# Varying an antibody Fv against a Ruminococcus HPr protein

Target, the PTS HPr component from Ruminococcus: MFSVPVSIKDKKEMIDMFETLAHFPDTVMMLRNGDNTVDAHSLMGFFTIDEKMPIELLLESEPDDNLKQAISKFAFVNA

Starting antibody Fv: VH: QVQLKQSGPGLVQPSQSLSITCTVSGFSLTDYFIHWVRQSPGKGLEWLGLIFSNGGSKYSPAFISRLSISEDNSKSQVFFKMNSLQADDTAIYFCARFLPLSTDDDKDYWGQGTSVTVSS VL: DIVMTQSQKFMSTTVGDRVSITCKASQNLQEFVAWYQQKPGQSPKLLIYSADDRDTGVPDRFTGSGSGTDFTLTISNMQSEDLADYFCQQLVDIYNITFGGGTKLEIK

Backbone model:
């Protein structure tokens, strides 16, 4: 299980992330948000996310370079 | 300017294959999905499948056994092939780039349609 | 499959009237419904996305509403050029998109 912390500020960014990840249809990805874990390929699952809590993108293996590049704009940067 | 232009035959014999080429301009196939939809008087609009920006495809369960979608990014072309056509496959076939859900600044774009008649 | 049901296949109306076209989904879609207009011999044209957002250039007389499972396209002040077929579309399952059966508007 590989984990990437991500930041989503609002509903528009949630949808943008969903559509970005949709370009990787064969990659199994989950979002963990506290005790909530949802399929990253489920738009309805994204709308159960509380953006004020930490969000982690969970992968079965280390992301390849294409996936790393695609998700880099969502990467959580702790202040 | 974004355009999707379709070519392909309009009359197909029963049990034969349909091939349509969708040529895109104004955007790169590496950035967008291309969907295929058909429209018939009896069934209305039916989604057939899509090709992802990585060249992979997904098909409607009703068509998965006889549908193939592929692309050539260097020519900006998407290829639609459906096998074993019957009379109820008579329809107008469209390729389309649907509006992204996250934005209000892009539009959906549809090809002009390819009218296909399967003779009895 | 997410089933989109437009129970009214045909509607007759007059210029200047208000007409409402309904679409019911088999599951909760939140606001992820689009509405299309299609005139004879033309490709579908997007009118409304996200249930209530007008696409660029769509007249103010077209209004989308609803959320969850019940959605409505309302046309106020009907014009003769609004004679068309109207379809709803769900965008929740982008890997298996489905459409309503359509509603054909006719002007008396």
């Amino acid at each position: 299980m590989f984990s990437v912390p991500v930041s989503i500020k609002d509903k528009k960014e949630m949808i943008d992330m969903f559509e970005t990840l949709a370009h990787f249809p064969d990659t199994v990805m989950m979002l963990r948000n506290g005790d909530n874990t949802v399929d990253a390929h489920s738009l309805m699952g994204f709308f159960t996310i509380d953006e004020k809590m930490p969000i982690e993108l969970l992968l079965e293996s280390e992301p390849d370079d294409n996936l790393k590049q695609a998700i880099s704009k969502f990467a959580f940067v702790n202040a | 300017q974004v355009q999707l232009k379709q070519s392909g035959p309009g009359l197909v014999q029963p049990s034969q294959s349909l091939s349509i080429t969708c040529t895109v301009s104004g955007f790169s196939l590496t950035d967008y999905f291309i969907h295929w939809v058909r429209q018939s008087p009896g069934k209305g609009l039916e989604w057939l499948g899509l090709i992802f920006s990585n060249g992979g495809s997904k098909y409607s369960p009703a068509f998965i056994s006889r549908l193939s979608i592929s692309e050539d990014n260097s020519k900006s072309q998407v290829f639609f092939k459906m096998n074993s056509l019957q009379a109820d496959d008579t329809a107008i076939y469209f390729c389309a780039r649907f509006l992204p859900l996250s934005t209000d600044d892009d539009k959906d774009y549809w090809g002009q349609g390819t009218s296909v008649t399967v003779s009895s | 499959d997410i089933v989109m049901t437009q129970s009214q296949k045909f509607m007759s109306t007059t210029v200047g009237d208000r007409v409402s076209i309904t679409c019911k989904a088999s599951q909760n879609l939140q606001e992820f419904v689009a509405w299309y207009q299609q005139k004879p011999g033309q490709s579908p044209k997007l009118l409304i996305y996200s249930a209530d957002d007008r696409d660029t250039g769509v007249p103010d007389r077209f209004t989308g509403s609803g959320s969850g499972t019940d959605f409505t396209l309302t046309i106020s002040n009907m014009q003769s050029e609004d004679l068309a077929d109207y379809f709803c579309q769900q965008l929740v399952d982008i890997y298996n998109i489905t459409f309503g059966g359509g509603t054909k508007l006719e002007i008396k």

The site was mostly helical. It combined the target's nonpolar I15, F18, A22, L43, M44 and F47 with its charged K11, D16 and E19, and ran past H23 into a loop containing F24, P25 and D26. The heavy chain mainly faced the stretch from target K12 to P25, while the light chain covered K11 and much of the nonpolar surface. Numbering is sequential along each chain.

All structures and binding effects here came from computation, not experiment. Each variant was compared with the template, the best design up to that point.

## The nonpolar patch and the H23 region

Light-chain Q30L was predicted to strengthen binding greatly. The glutamine in CDR-L1 had rested against target M44 and F47, and leucine kept the same partners. Replacing a polar amide with hydrocarbon probably suited these greasy neighbours, which offer little hydrogen bonding. This variant became the template.

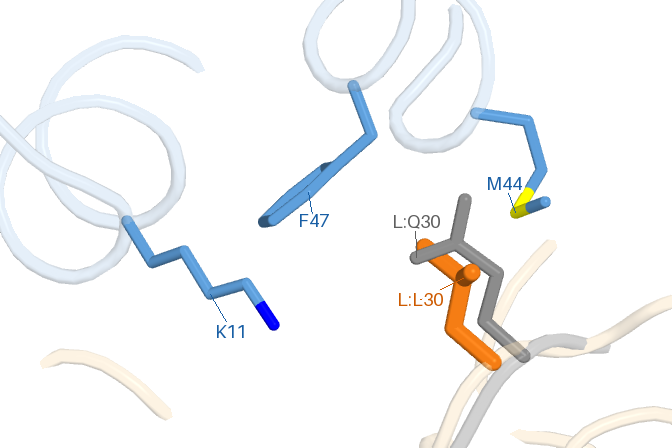
Light-chain Q30L beside target K11, M44 and F47, with the old side chain gray, the new one orange and target residues blue. In every panel, a dashed line is a polar contact in that particular model; only those that persist from model to model count as bonds in the text.

Heavy-chain S53N was predicted to weaken binding sharply. Like serine, asparagine hydrogen-bonded to target H23, and it also leaned against that residue. Light-chain Y95 gained contacts with target A22 and P25, while heavy-chain N54 lost P25. The longer side chain may have displaced CDR-H2, though the contacts did not clearly explain so large a loss.

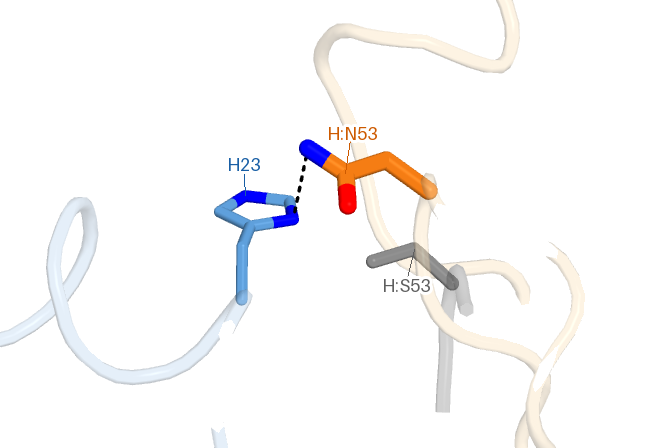
Heavy-chain S53N next to target H23.

Together, heavy-chain D31N and F33T weakened predicted binding. D31 had only grazed target H23, and asparagine made no steady contact. F33 had covered target A22 and H23, whereas threonine hardly reached H23, and heavy-chain F52 took up contact with both. Losing the ring was a plausible cause, but the swaps were not tested separately.

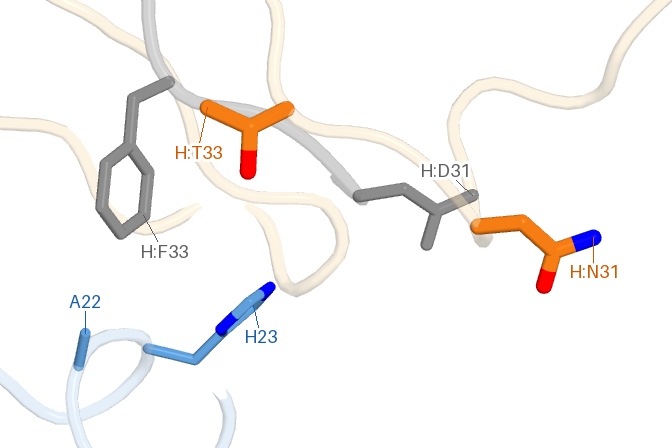
Heavy-chain F33T and D31N with target A22 and H23.

A large drop in predicted binding followed heavy-chain S53G with light-chain L29I. Light-chain position 29 skimmed target M44 either way, but glycine lost the serine's hydrogen bond to target H23. A new salt bridge between heavy-chain K58 and target D26 did not compensate. Alongside S53N, this suggested that the position suited a small hydroxyl side chain.

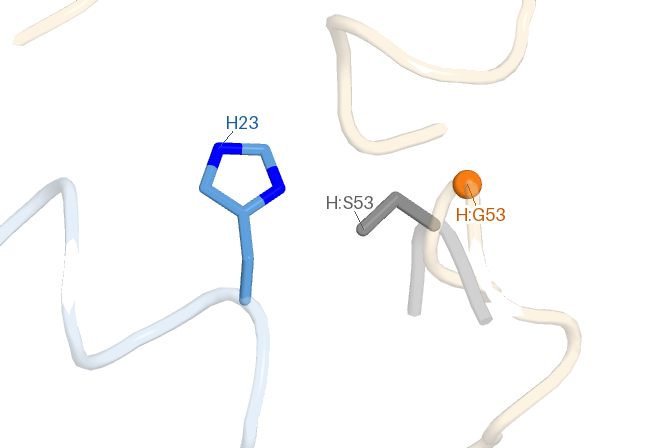
Heavy-chain S53G near target H23.

## CDR-H3 and neighbouring loops

Heavy-chain L101I was predicted to weaken binding substantially. Isoleucine touched target I15, F18, E19 and L43, but the backbone hydrogen bond that leucine had made to E19 disappeared. Heavy-chain S102 also lost a hydrogen bond to that glutamate. Branching close to the backbone may have shifted the loop, trading well-placed polar bonds for less useful packing.

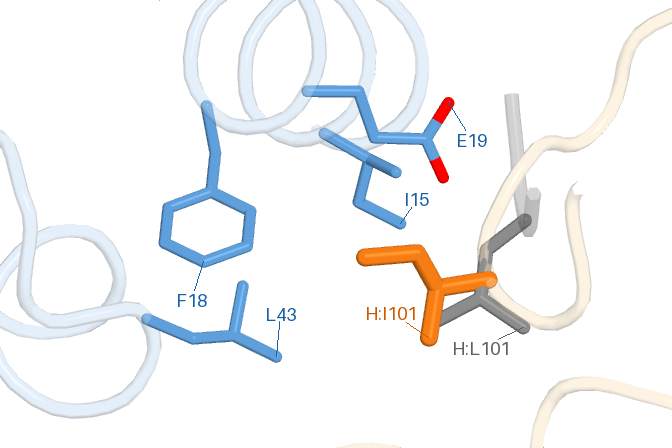
Heavy-chain L101I among target I15, F18, E19 and L43.

With heavy-chain F33N alone, predicted binding weakened severely. The ring that had lain against target A22 and H23 was gone, and the complex could not be modelled reliably. In this template, a small amide apparently could not stand in for the broad aromatic surface.

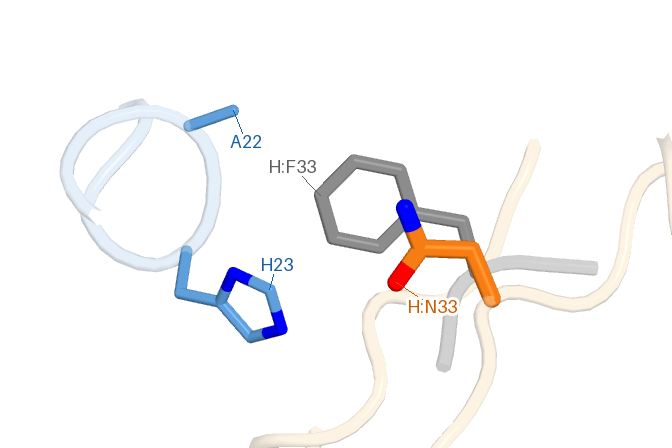
Heavy-chain F33N with target A22 and H23.

The heavy-chain pair P100R and D105E was predicted to strengthen binding. Proline had only brushed target E19, whereas arginine hydrogen-bonded to target H23. Neither acid at heavy-chain position 105 made steady contact. Arginine's reach, its positive charge near an acidic surface or a freer backbone might have helped, though its contribution was not isolated. Both swaps entered the template.

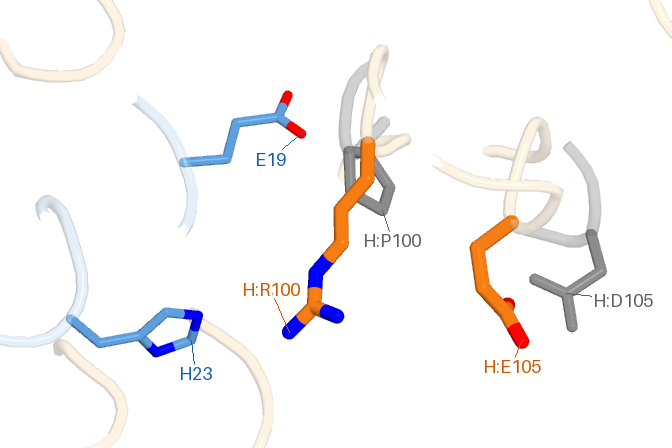
Heavy-chain P100R and D105E with target E19 and H23.

Combining heavy-chain L101Y with light-chain L30W was predicted to weaken binding greatly. One leucine had bonded through its backbone to target E19, and the other had nestled against target M44 and F47. No dependable binding arrangement emerged for the variant. Either bulky ring might have crowded the interface.

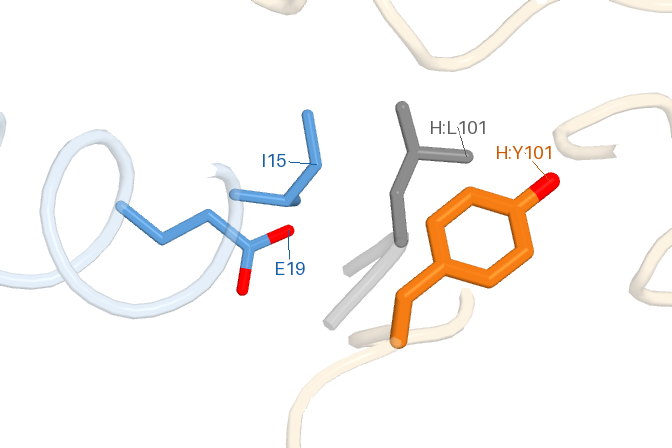
Heavy-chain L101Y near target I15 and E19.

Heavy-chain N54T and L99K left predicted binding about the same. Threonine gave up the asparagine's contact with target P25 and just grazed H23 and F24, while heavy-chain position 99 still had no steady partner. Heavy-chain K58 picked up P25, and heavy-chain R100 exchanged its H23 bond for contact with target E19. These shifts may have balanced out, and the template was unchanged.

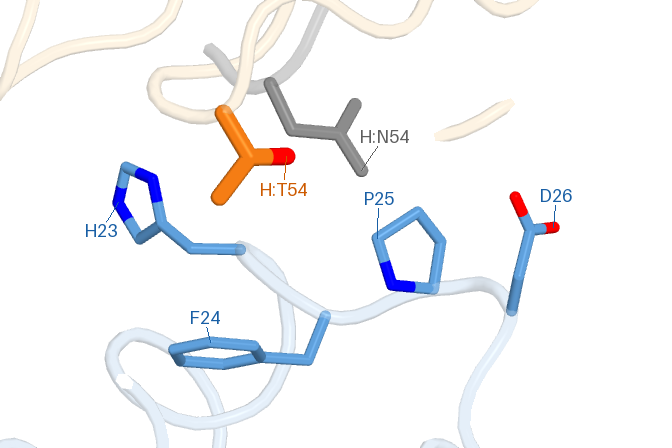
Heavy-chain N54T beside target H23, F24, P25 and D26.

## Light-chain contacts and the central helix

Predicted binding weakened steeply with light-chain N28I and E31Q. Position 28 remained at the fringe of target M44. Glutamine, however, lost the salt bridge that E31 had formed with target K11, and heavy-chain R100 lost its bond to target H23. Since glutamine resembles glutamate in shape, the missing charge was a likely contributor.

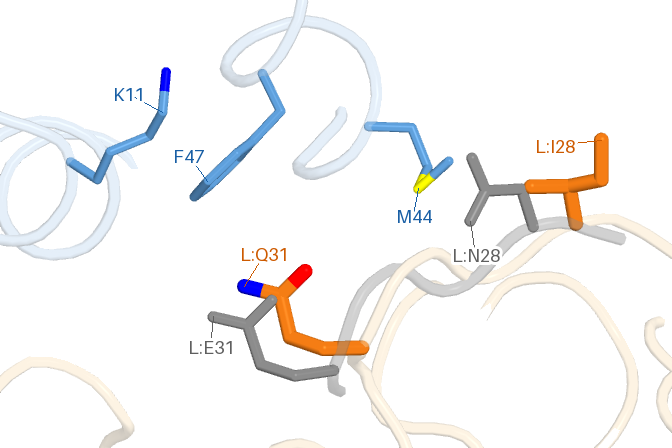
Light-chain E31Q and N28I with target K11, M44 and F47.

Light-chain L30R with E31A was also predicted to weaken binding, though less severely. Arginine still lay against target M44 and F47, but brought a positive charge close to target K11, just as alanine removed the salt bridge to that lysine. Attraction probably gave way to repulsion. The contacts did not explain why this cost less than the previous variant.

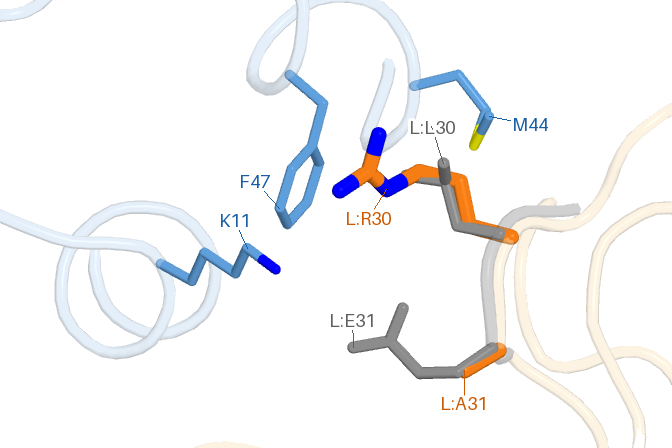
Light-chain L30R and E31A around target K11, M44 and F47.

Heavy-chain F33M plus light-chain I94N brought a large weakening of predicted binding. Methionine still met target A22 and H23, and asparagine still met target F18, although heavy-chain N54 and R100 lost their contacts with P25 and H23, respectively. A flexible chain replacing a ring, or a polar amide facing F18, could each have made the retained contacts less favorable.

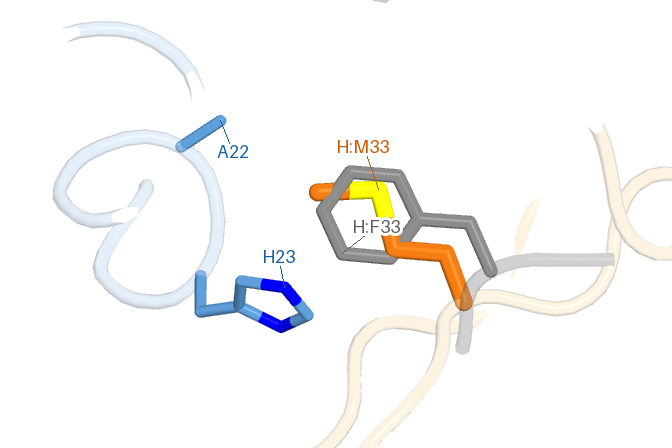
Heavy-chain F33M against target A22 and H23.

The variant carrying heavy-chain S102D and light-chain L30Y was predicted to bind far more weakly. Serine had sat against target I15 and D16 and hydrogen-bonded to E19, while leucine had met target M44 and F47. The new complex had no trustworthy model. Aspartate between two target acids would be expected to repel them, and tyrosine may also have been too large.

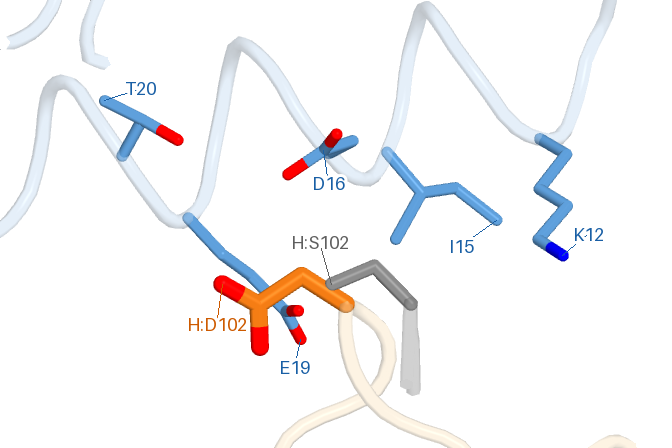
Heavy-chain S102D, laid onto the earlier design's pose, with target K12, I15, D16, E19 and T20.

Heavy-chain R100T and light-chain L29Y together were predicted to weaken binding heavily. Arginine had bonded to target H23, and leucine had scarcely touched target M44. Again, the antibody could not be placed with confidence. Threonine lacked arginine's reach and charge, while tyrosine might have distorted CDR-L1, so the cause remained open.

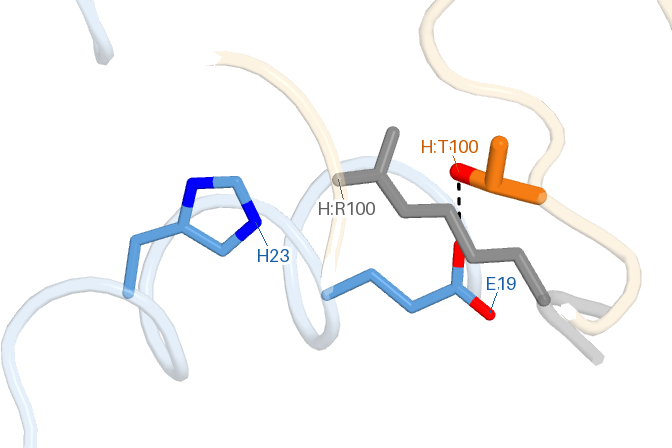
Heavy-chain R100T near target E19 and H23.

## CDR-H2 and the loop beyond H23

Heavy-chain F52A with light-chain L91Q was predicted to strengthen binding. Alanine kept the phenylalanine's contact with target P25 and added H23, while light-chain position 91 stayed marginal to target L43. Heavy-chain S53 gained a backbone hydrogen bond to H23, and heavy-chain N54 left P25 to bond with the H23 backbone. Heavy-chain R100 lost its own bond there. Removing the ring may have let CDR-H2 settle closer, although neither swap was tested alone. This variant became the template.

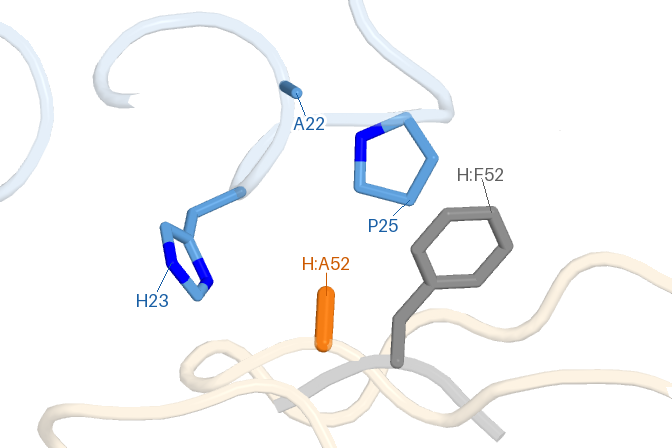
Heavy-chain F52A with target A22, H23 and P25.

On that template, heavy-chain F33N and N54T made little difference to predicted binding and were not kept. In place of the ring's nonpolar contacts, N33 hydrogen-bonded to target H23 and the A22 backbone. T54 preserved the bond to the H23 backbone and touched target F24. Heavy-chain R100 formed salt bridges with target D16 and E19, while heavy-chain S53 lost some of its hold on H23. F33N had been very costly earlier, so its effect evidently depended on the surrounding residues.

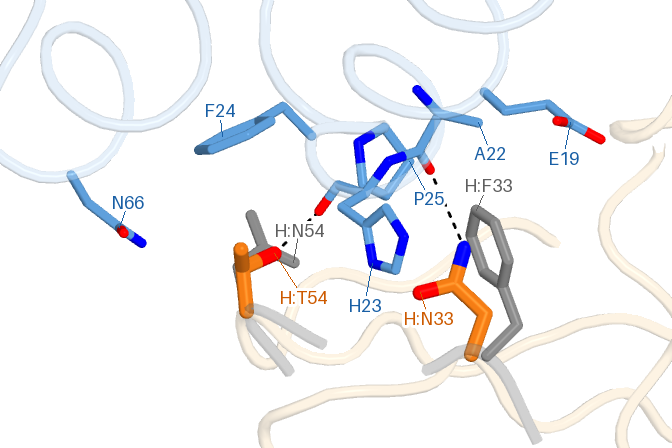
Heavy-chain N54T and F33N with target E19, A22, H23, F24, P25 and N66.

Predicted binding likewise held steady with heavy-chain N54Y and light-chain Q91Y. The heavy-chain tyrosine gave up the hydrogen bond to the target H23 backbone and lay against target F24 and N66 instead. The light-chain tyrosine, like glutamine, hardly reached target L43. New packing, including heavy-chain L101 against target F18 and E19, may have offset the lost bond. The template stayed as it was.

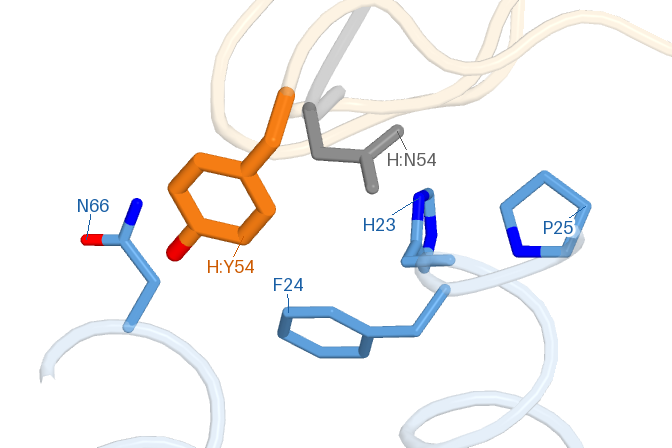
Heavy-chain N54Y among target H23, F24, P25 and N66.

## The resulting interface

The best design carried light-chain Q30L and L91Q with heavy-chain F52A, P100R and D105E. Its interface was modelled confidently, and it was predicted to bind far more strongly than the starting antibody.

Final design: VH: QVQLKQSGPGLVQPSQSLSITCTVSGFSLTDYFIHWVRQSPGKGLEWLGLIASNGGSKYSPAFISRLSISEDNSKSQVFFKMNSLQADDTAIYFCARFLRLSTDEDKDYWGQGTSVTVSS VL: DIVMTQSQKFMSTTVGDRVSITCKASQNLLEFVAWYQQKPGQSPKLLIYSADDRDTGVPDRFTGSGSGTDFTLTISNMQSEDLADYFCQQQVDIYNITFGGGTKLEIK

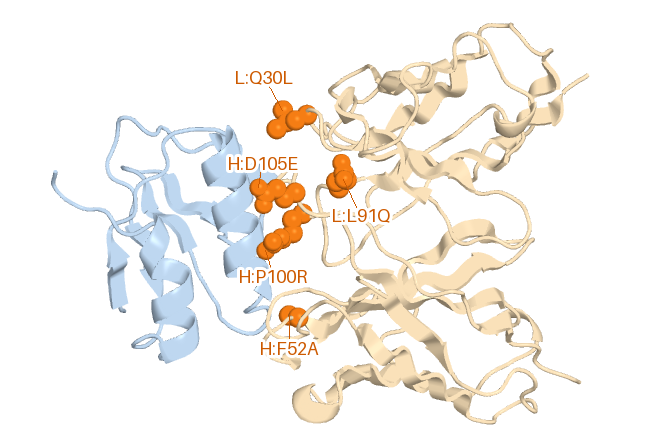
The whole final complex, with the target pale blue, the antibody pale orange and side chains that differ from the start as orange spheres.

For this target, the predictions favored nonpolar cover over I15, F18, L43, M44 and F47, supplied by light-chain L30, F32, V92 and I94. Leucine at light-chain position 30 had the clearest support, and an acid at position 31 suited target K11. Along the central helix, they favored heavy-chain L101 and a small, neutral S102, positioned to hydrogen-bond with target E19. Arginine at heavy-chain position 100 appeared helpful, though no single contact accounted for it.

Around target A22, H23 and P25, the favored arrangement was a small heavy-chain residue at 52, serine at 53 and phenylalanine at 33, with light-chain Y95 alongside. Heavy-chain position 54 tolerated several side chains, and asparagine served at 33 only in a changed setting.

The predictions argued against isoleucine at heavy-chain position 101 and against enlarging or removing the serine side chain at 53. Less directly, since the swaps came in pairs, they discouraged large rings at light-chain 30 or heavy-chain 101, a polar residue facing target F18, loss of the acid or addition of positive charge near target K11, and negative charge between target D16 and E19.